The surface the nanobody covers is built mostly from strands, with a stretch of helix and some loops beside them. It belongs to a phage protein, and the nanobody reaches it mainly through its second and third binding loops (CDR2 and CDR3), with help from the first (CDR1). The structures and outcomes described here are all computed, not measured, so whether any of these designs really binds is unknown.

Target: MTEKLGVLLVDVPEPKRFYYMYVMDIEIGGKTVYTTDESDDREDVIDDAYKCIQEEAKKYPQFRWVALEELE
Starting nanobody: QVQLVESGGGLVQPGGSLRLSCAASGSISRYFSKGWYRQAPGKQRELVAHINIKGKGFYADSVKGRFTISRDNAKNTVYLQMNSLKPEDTAVYYCNEWGLLFEPDSGDPGELTDSWGQGTQVTVSS

The two are predicted to dock like this:
Amino acid sequence: MTEKLGVLLVDVPEPKRFYYMYVMDIEIGGKTVYTTDESDDREDVIDDAYKCIQEEAKKYPQFRWVALEELE
Amino acid sequence: QVQLVESGGGLVQPGGSLRLSCAASGSISRYFSKGWYRQAPGKQRELVAHINIKGKGFYADSVKGRFTISRDNAKNTVYLQMNSLKPEDTAVYYCNEWGLLFEPDSGDPGELTDSWGQGTQVTVSS
Repeated sequence: MTEKLGVLLVDVPEPKRFYYMYVMDIEIGGKTVYTTDESDDREDVIDDAYKCIQEEAKKYPQFRWVALEELE
Repeated sequence: QVQLVESGGGLVQPGGSLRLSCAASGSISRYFSKGWYRQAPGKQRELVAHINIKGKGFYADSVKGRFTISRDNAKNTVYLQMNSLKPEDTAVYYCNEWGLLFEPDSGDPGELTDSWGQGTQVTVSS
């Protein structure tokens, strides 16, 4: 059974007005670094968020993993 | 993190335009989302516009169609173009940057960056 891919979402205290805050991977000086970005659009999350299986998400308990097919 | 310095405020007639700039002193600033907030006397600070790392802008309803946020990552600067200004736009405008930045597998979850400038006054009056 192939494990599902999902994204890592961030639940932060307001006053942010975005519906989604999510983890992305970016490159700084030839090194992969994780950052967060924000959007009101689900398609931005699908296109840009870091994708991982749920088992990997256990490394980052501060984030909420959501399967791509369940992203609202 | 770095200092954020706003500029471009001033006095303008109703219907006029201003362009605000917010310069960051460090290149890491390009990896954070940024926004403009405003505070009028006796009111709470409110979001005006926000721009994500990918360059997509989001706006308060009260400014949609009149204000445009943009960013120039080469200059570590975010802009707010304000057109069709009204007296109700009078406020101190603050630049903000926000986000997390961390290395994978470092064991460090990173800290939330939430940095603010000192503000620039915008006054819309005849």

Residues are numbered straight along each chain. The target offers two kinds of chemistry. One is acidic: Asp37, Glu38, Asp41, Asp44 and Asp48. The other is greasy: Met24, Ile26, Ile28, Val33, Tyr34 and Phe63. In the starting model, the binder's Lys56 forms salt bridges with the target's Asp41 and Asp44, its Trp98 lies against Val12, Met21 and Glu38, and the backbones of its Leu100 and Phe102 pair with the target's Thr36 and Tyr34. The starting design is the first running best.

## Asn96 and Pro109

What happens when two CDR3 residues change together, p.Asn96Gln and p.Pro109Phe?

The mutant scores level with the starting design, which stays the running best. Neither Asn96 nor its replacement holds a lasting contact with the target. Pro109 touches the target's Gln62, and Phe109 adds Lys59 and Tyr60. Elsewhere, the binder's Trp98 loses its hydrogen bond to Glu38, which may offset what the larger ring gains.

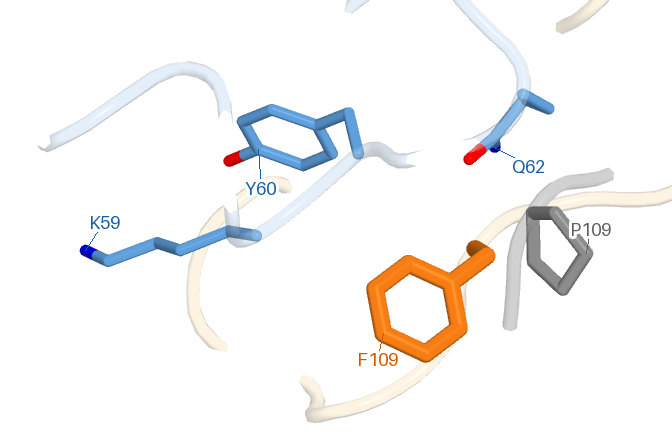
Close-up of p.Pro109Phe, with the old side chain in gray, the new one in orange, and the target's Lys59, Tyr60 and Gln62 in blue. Dashes in these pictures mark polar contacts in a single prediction; the text goes by what most predictions agree on, which may be fewer bonds.

## Leu101 to tryptophan

Does a much larger side chain suit the middle of CDR3, as in p.Leu101Trp?

It makes no real difference: the mutant matches the starting design, which is kept. Leu101 sits against the target's Val33 and Thr35, while Trp101 covers Ile26, Ile28 and Val33. In exchange, Leu100 loses a backbone pairing with Thr36, and Trp98 its hydrogen bond to Glu38. The added greasy contact probably only pays for those losses.

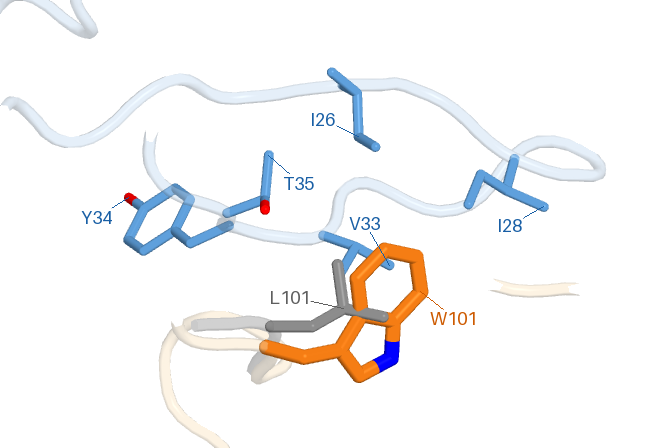
Close-up of p.Leu101Trp beside the target's Ile26, Ile28, Val33, Tyr34 and Thr35.

## Lys56 to leucine

Can a charged CDR2 residue become a greasy one, p.Lys56Leu?

This swap scores about the same, and the starting design remains the running best. The salt bridges from Lys56 to the target's Asp41 and Asp44 disappear, and Leu56 rests against Phe18 instead. A plausible reading is that this new greasy contact makes up for the lost charge pairing.

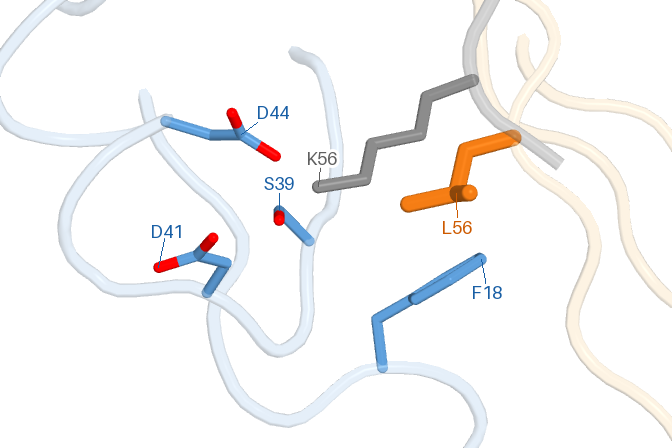
Close-up of p.Lys56Leu beside the target's Phe18, Ser39, Asp41 and Asp44.

## Phe58 and Trp98

What if CDR2 takes p.Phe58Tyr while CDR3 takes p.Trp98Glu?

The pair comes out even with the starting design, which is not replaced. Tyr58 keeps Phe58's contacts with the target's Phe18 and Ser39 and adds hydrogen bonds to Ser39 and Asp44. Glu98 gives up tryptophan's contacts for a salt bridge with Arg17, but it also lies near Glu38, where like charges should repel. The two effects can't be separated here.

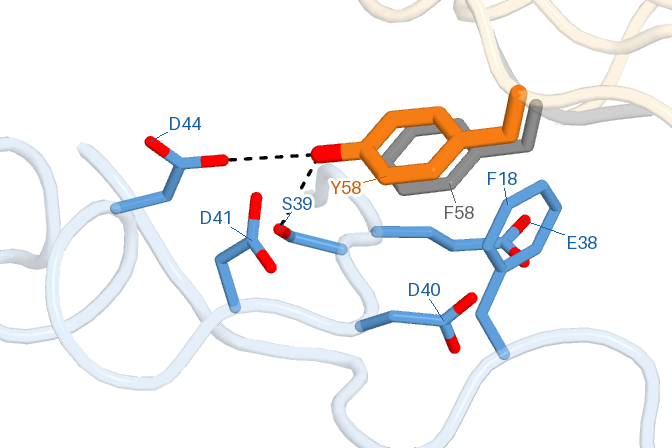
Close-up of p.Phe58Tyr beside the target's Phe18, Glu38, Ser39, Asp40, Asp41 and Asp44.

## Ile53 and Trp98

How do two smaller side chains fare, p.Ile53Ser in CDR2 and p.Trp98Leu in CDR3?

The mutant scores below the starting design, so neither swap is kept. Ile53 had touched the target's Met24, Thr35 and Asp37, and Trp98 had touched Val12, Met21 and Glu38. The model of the mutant is too uncertain for its new contacts to be read, so the drop can't be traced to either swap.

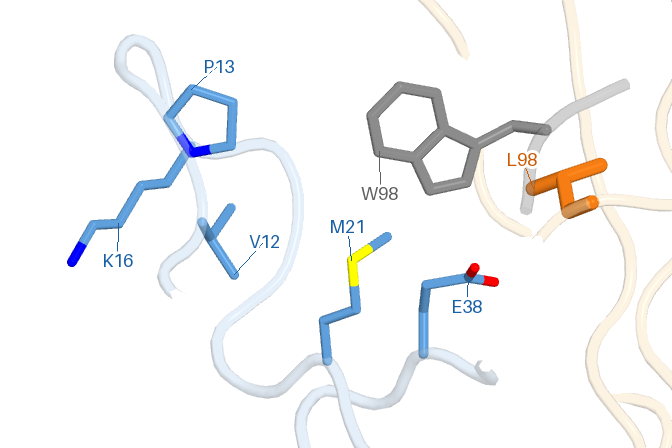
Close-up of p.Trp98Leu beside the target's Val12, Pro13, Lys16, Met21 and Glu38.

## Tyr31 and Trp98

What do p.Tyr31His in CDR1 and p.Trp98Arg in CDR3 do together?

They score above the starting design, and both carry forward in a new running best. His31 keeps all of Tyr31's contacts: the target's Ile26 and Ile28, plus a backbone hydrogen bond to Thr35. Arg98 trades tryptophan's contacts for a hydrogen bond to the backbone of Pro15, though it sits near the like-charged Arg17. These contacts don't clearly explain the gain, and the two swaps aren't tested apart.

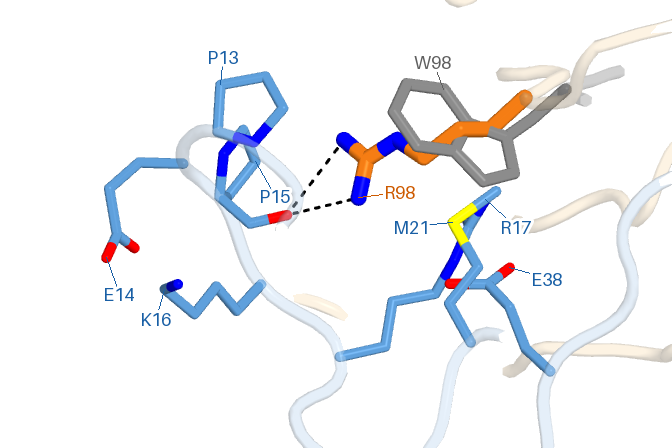
Close-up of p.Trp98Arg beside the target's Pro13, Glu14, Pro15, Lys16, Arg17, Met21 and Glu38.

## Ile53 to glycine

Does CDR2 need a side chain at position 53, or will p.Ile53Gly do?

On this background the mutant ties with the running best, which stays as it is. Gly53 loses Ile53's contacts with the target's Met24 and Asp37 but keeps the backbone hydrogen bond to Asp37. That bond doesn't depend on a side chain, which may be why the swap costs so little.

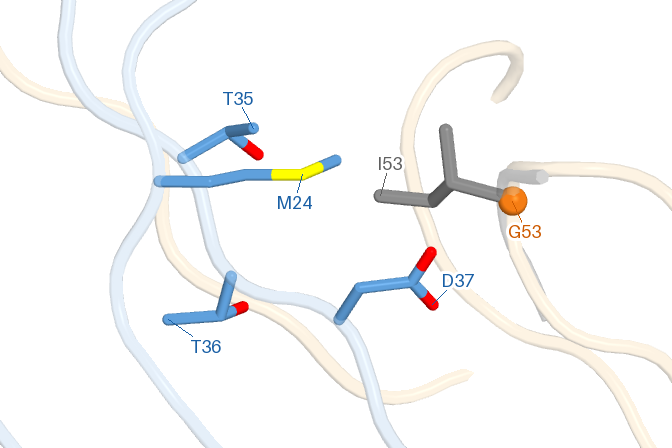
Close-up of p.Ile53Gly beside the target's Met24, Thr35, Thr36 and Asp37.

## Ser106 to threonine

Does a slightly bulkier residue matter near the far end of CDR3, p.Ser106Thr?

No change worth the name appears, and the running best stands. Ser106 only grazes the target's Tyr60, and Thr106 finds no lasting partner. With so little contact on either side of the swap, a small difference in size has little to act on.

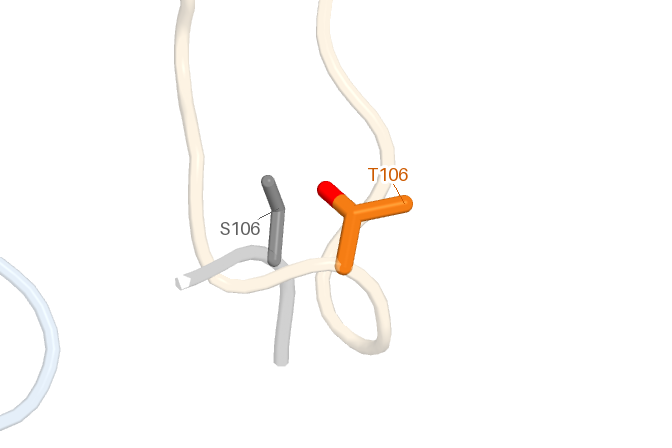
Close-up of p.Ser106Thr, with no target residue close enough to be drawn.

## Phe32, Ile53 and Leu101

What follows from three swaps at once: p.Phe32Asn in CDR1, p.Ile53Lys in CDR2 and p.Leu101Phe in CDR3?

The trio scores below the running best, and none of it is kept. Asn32 loses a glancing touch on the target's Thr35. Lys53 gives up Met24 but gains a hydrogen bond to the backbone of Thr36. Phe101 keeps Ile28 and Thr35 and adds Val33. Meanwhile, backbone hydrogen bonds from His31 to Thr35 and from Leu100 to Thr36 are lost, which may outweigh the gains. No single swap can be blamed.

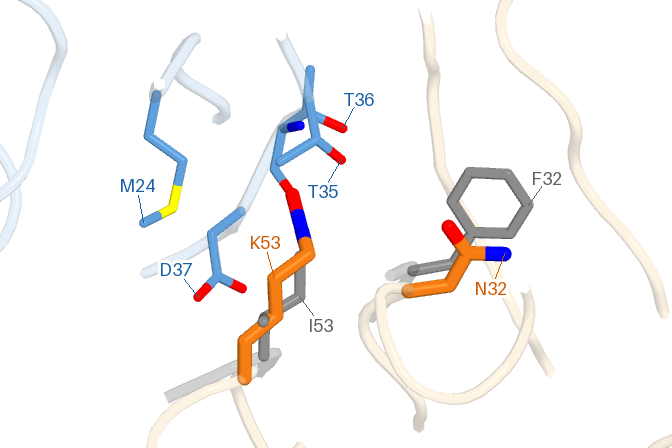
Close-up of p.Ile53Lys and p.Phe32Asn beside the target's Met24, Thr35, Thr36 and Asp37.

## Phe58 to lysine

What does a positive charge do at the end of CDR2, p.Phe58Lys?

The mutant scores above the running best and takes its place. Phe58 leans on the target's Ser39 and Asp40, whereas Lys58 forms salt bridges with Asp41 and Asp44. Only one residue changes, so the gain belongs to this swap, and the likely reason is opposite charges meeting on an acidic patch.

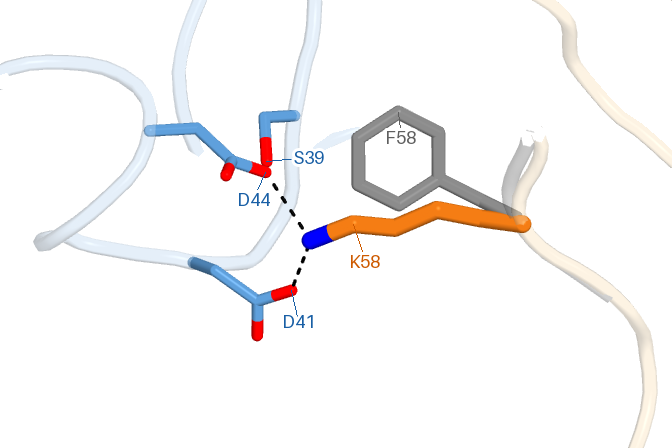
Close-up of p.Phe58Lys beside the target's Ser39, Asp41 and Asp44, with the old binder laid onto the new pose.

## Phe32 to isoleucine

Can CDR1 trade an aromatic ring for a smaller greasy side chain, p.Phe32Ile?

It can, and the mutant scores above the running best, so Ile32 carries forward. Both residues merely brush the target's Thr35. The one new contact is between the binder's Ile53 and Met24. That is thin evidence, and the contacts leave most of the gain unexplained.

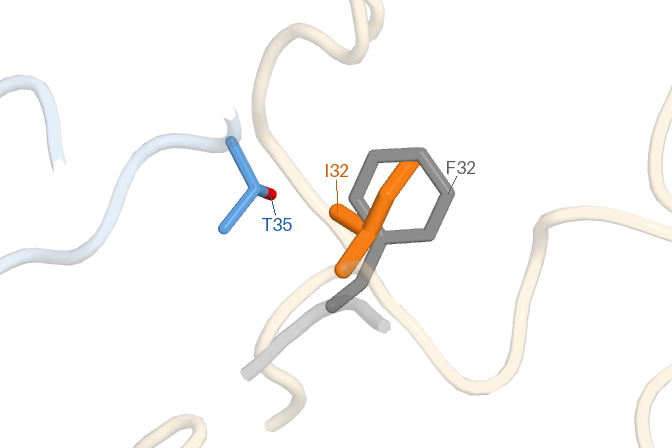
Close-up of p.Phe32Ile beside the target's Thr35.

## Lys54 to arginine

Does it matter which positive residue sits in CDR2, as in p.Lys54Arg?

Apparently not here: the score holds steady and Lys54 stays. Lysine touches the target's Met24 and forms a salt bridge with Asp48, while Arg54 keeps only Met24. The contacts don't show why losing the salt bridge costs nothing.

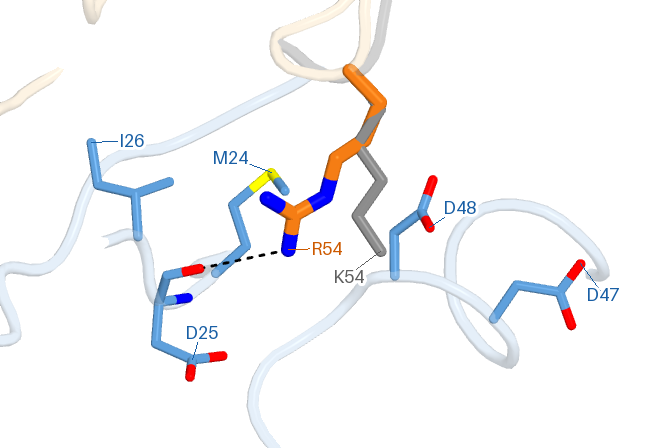
Close-up of p.Lys54Arg beside the target's Met24, Asp25, Ile26, Asp47 and Asp48.

## Ile53 to glycine, on a new background

Does p.Ile53Gly behave as before, now that Lys58 and Ile32 are in place?

Far from it: the mutant scores far below the running best, and Ile53 stays. Glycine loses the side-chain contacts with the target's Met24 and Thr35, while the backbone hydrogen bond to Asp37 survives. Losing greasy contact would be expected to hurt, but the contacts don't explain why the fall is so much larger this time.

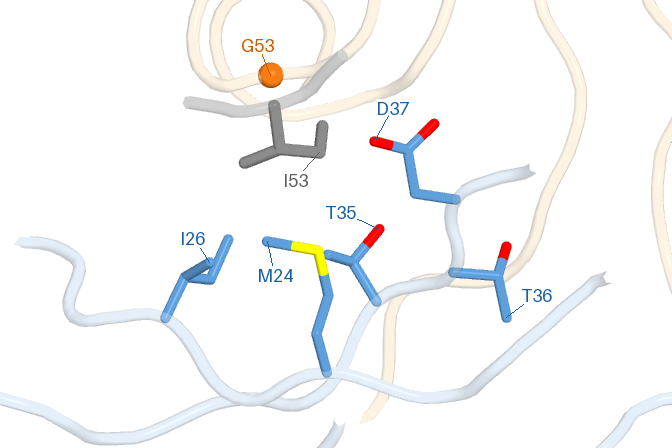
Close-up of p.Ile53Gly beside the target's Met24, Ile26, Thr35, Thr36 and Asp37.

## Arg98 to threonine

Is the charge at CDR3 position 98 needed, or will the smaller, neutral p.Arg98Thr serve?

The swap scores below the running best, so Arg98 is kept. Arg98 forms a salt bridge with the target's Glu38, despite lying close to Arg17. Thr98 relieves that like-charge contact and makes a hydrogen bond to Arg17, but it can't form a salt bridge. Losing the pairing with Glu38 is the likely cost.

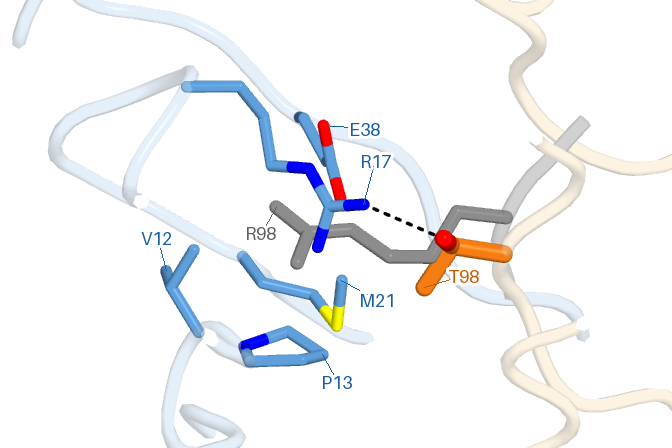
Close-up of p.Arg98Thr beside the target's Val12, Pro13, Arg17, Met21 and Glu38.

## Ile28, Ile53 and Lys54

What if p.Ile28Asp in CDR1 joins p.Ile53Gly and p.Lys54Arg in CDR2?

Together they score above the running best, and all three carry forward. The binder's residue 28 has no lasting contact before or after. Gly53 loses its backbone hydrogen bond to the target's Asp37 and only skims Met24 and Ile26. Arg54 now forms salt bridges with Asp25 and Asp48, which may be what offsets the loss at 53. The credit still belongs to the trio, since Ile28Asp is never tried alone.

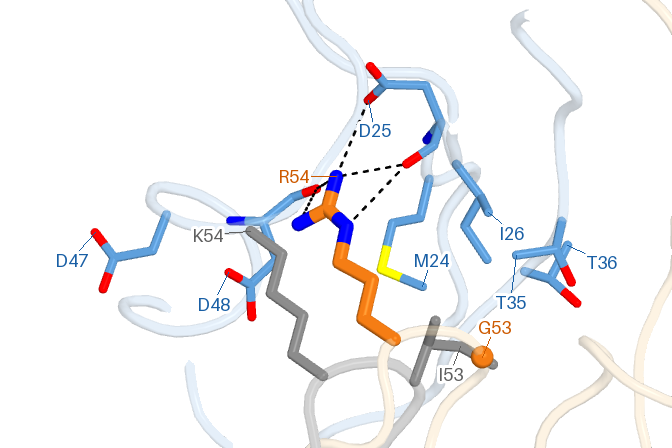
Close-up of p.Lys54Arg and p.Ile53Gly beside the target's Met24, Asp25, Ile26, Thr35, Thr36, Asp47 and Asp48.

## His50, Phe102 and Glu103

How does the interface take p.His50Gln in CDR2 with p.Phe102Tyr and p.Glu103Ile in CDR3?

Badly: the mutant scores far below the running best, which is unchanged. Gln50 loses the hydrogen bond to the target's Asp37 and turns to Arg17. Tyr102 keeps its backbone pairing with Tyr34 but loses Phe63, and Ile103 gains Val33. The whole binder also shifts on the target, so the fall can't be assigned to one swap.

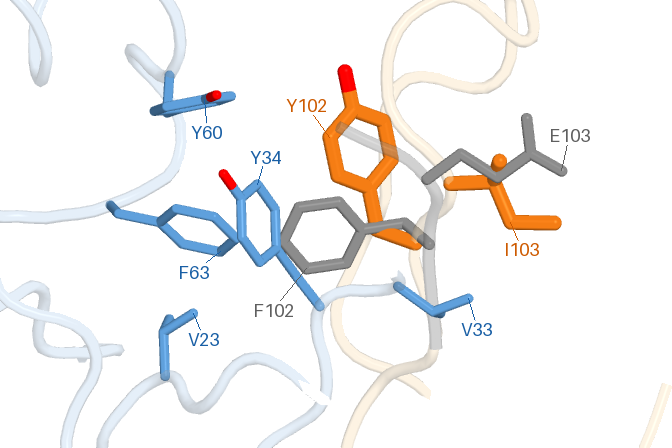
Close-up of p.Phe102Tyr and p.Glu103Ile beside the target's Val23, Val33, Tyr34, Tyr60 and Phe63.

## Ser33 to asparagine

Can CDR1 hold a larger polar residue at position 33, p.Ser33Asn?

The mutant scores below the running best, and Ser33 stays. Serine makes hydrogen bonds to the target's Asp37 and to the backbone of Thr36. Asn33 only skims Thr36, Asp37 and Glu38. Asparagine is polar too, so its extra size is the likelier problem.

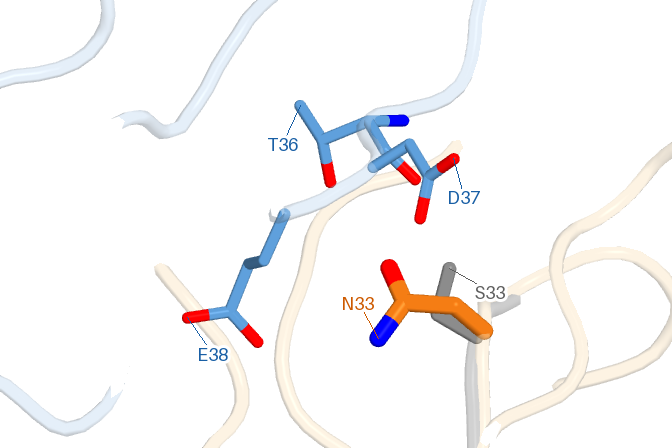
Close-up of p.Ser33Asn beside the target's Thr36, Asp37 and Glu38.

## The overall best

The design that emerges carries p.Ile28Asp, p.Tyr31His, p.Phe32Ile, p.Ile53Gly, p.Lys54Arg, p.Phe58Lys and p.Trp98Arg. It scores far above the starting design, and its interface is predicted with confidence.

Final nanobody: QVQLVESGGGLVQPGGSLRLSCAASGSDSRHISKGWYRQAPGKQRELVAHINGRGKGKYADSVKGRFTISRDNAKNTVYLQMNSLKPEDTAVYYCNERGLLFEPDSGDPGELTDSWGQGTQVTVSS

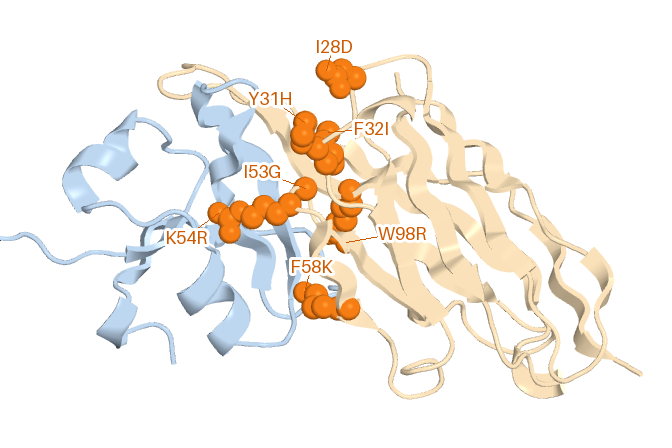
The whole final complex, with the target in pale blue, the binder in pale orange, and the side chains that differ from the start as orange spheres.

## What this target wants from a binder

The predictions favor positive side chains in CDR2, facing the target's acidic patch. Lysine at 58 has the clearest support, because it beats phenylalanine as a lone swap. Arg54 reaches Asp25 and Asp48 in the final model, but it gains nothing alone and helps only in company. Lys56 also pairs with acids there, though leucine matched it in the starting design.

At position 98, arginine is favored over threonine, probably for its salt bridge with Glu38. Its advantage over tryptophan appeared only alongside His31. In CDR1, position 33 favors a small hydrogen-bonding serine over asparagine, and position 32 favors isoleucine over phenylalanine, for reasons the contacts leave open.

CDR3 supplies the greasy side and the backbone pairing. Leu100 and Phe102 pair with Thr36 and Tyr34, and their side chains meet Phe63. Leu101 covers Val33 and Thr35, and a larger tryptophan there brought no gain. Changes at 50, 102 and 103 call for caution, since together they coincided with a shifted pose and a large drop.

Position 53 depends on its surroundings. Glycine there was neutral, then very costly, then part of a winning trio, so it is best judged together with its neighbors. What the predictions advise against is giving up a charge pair or a well-placed small polar residue without a new contact to replace it.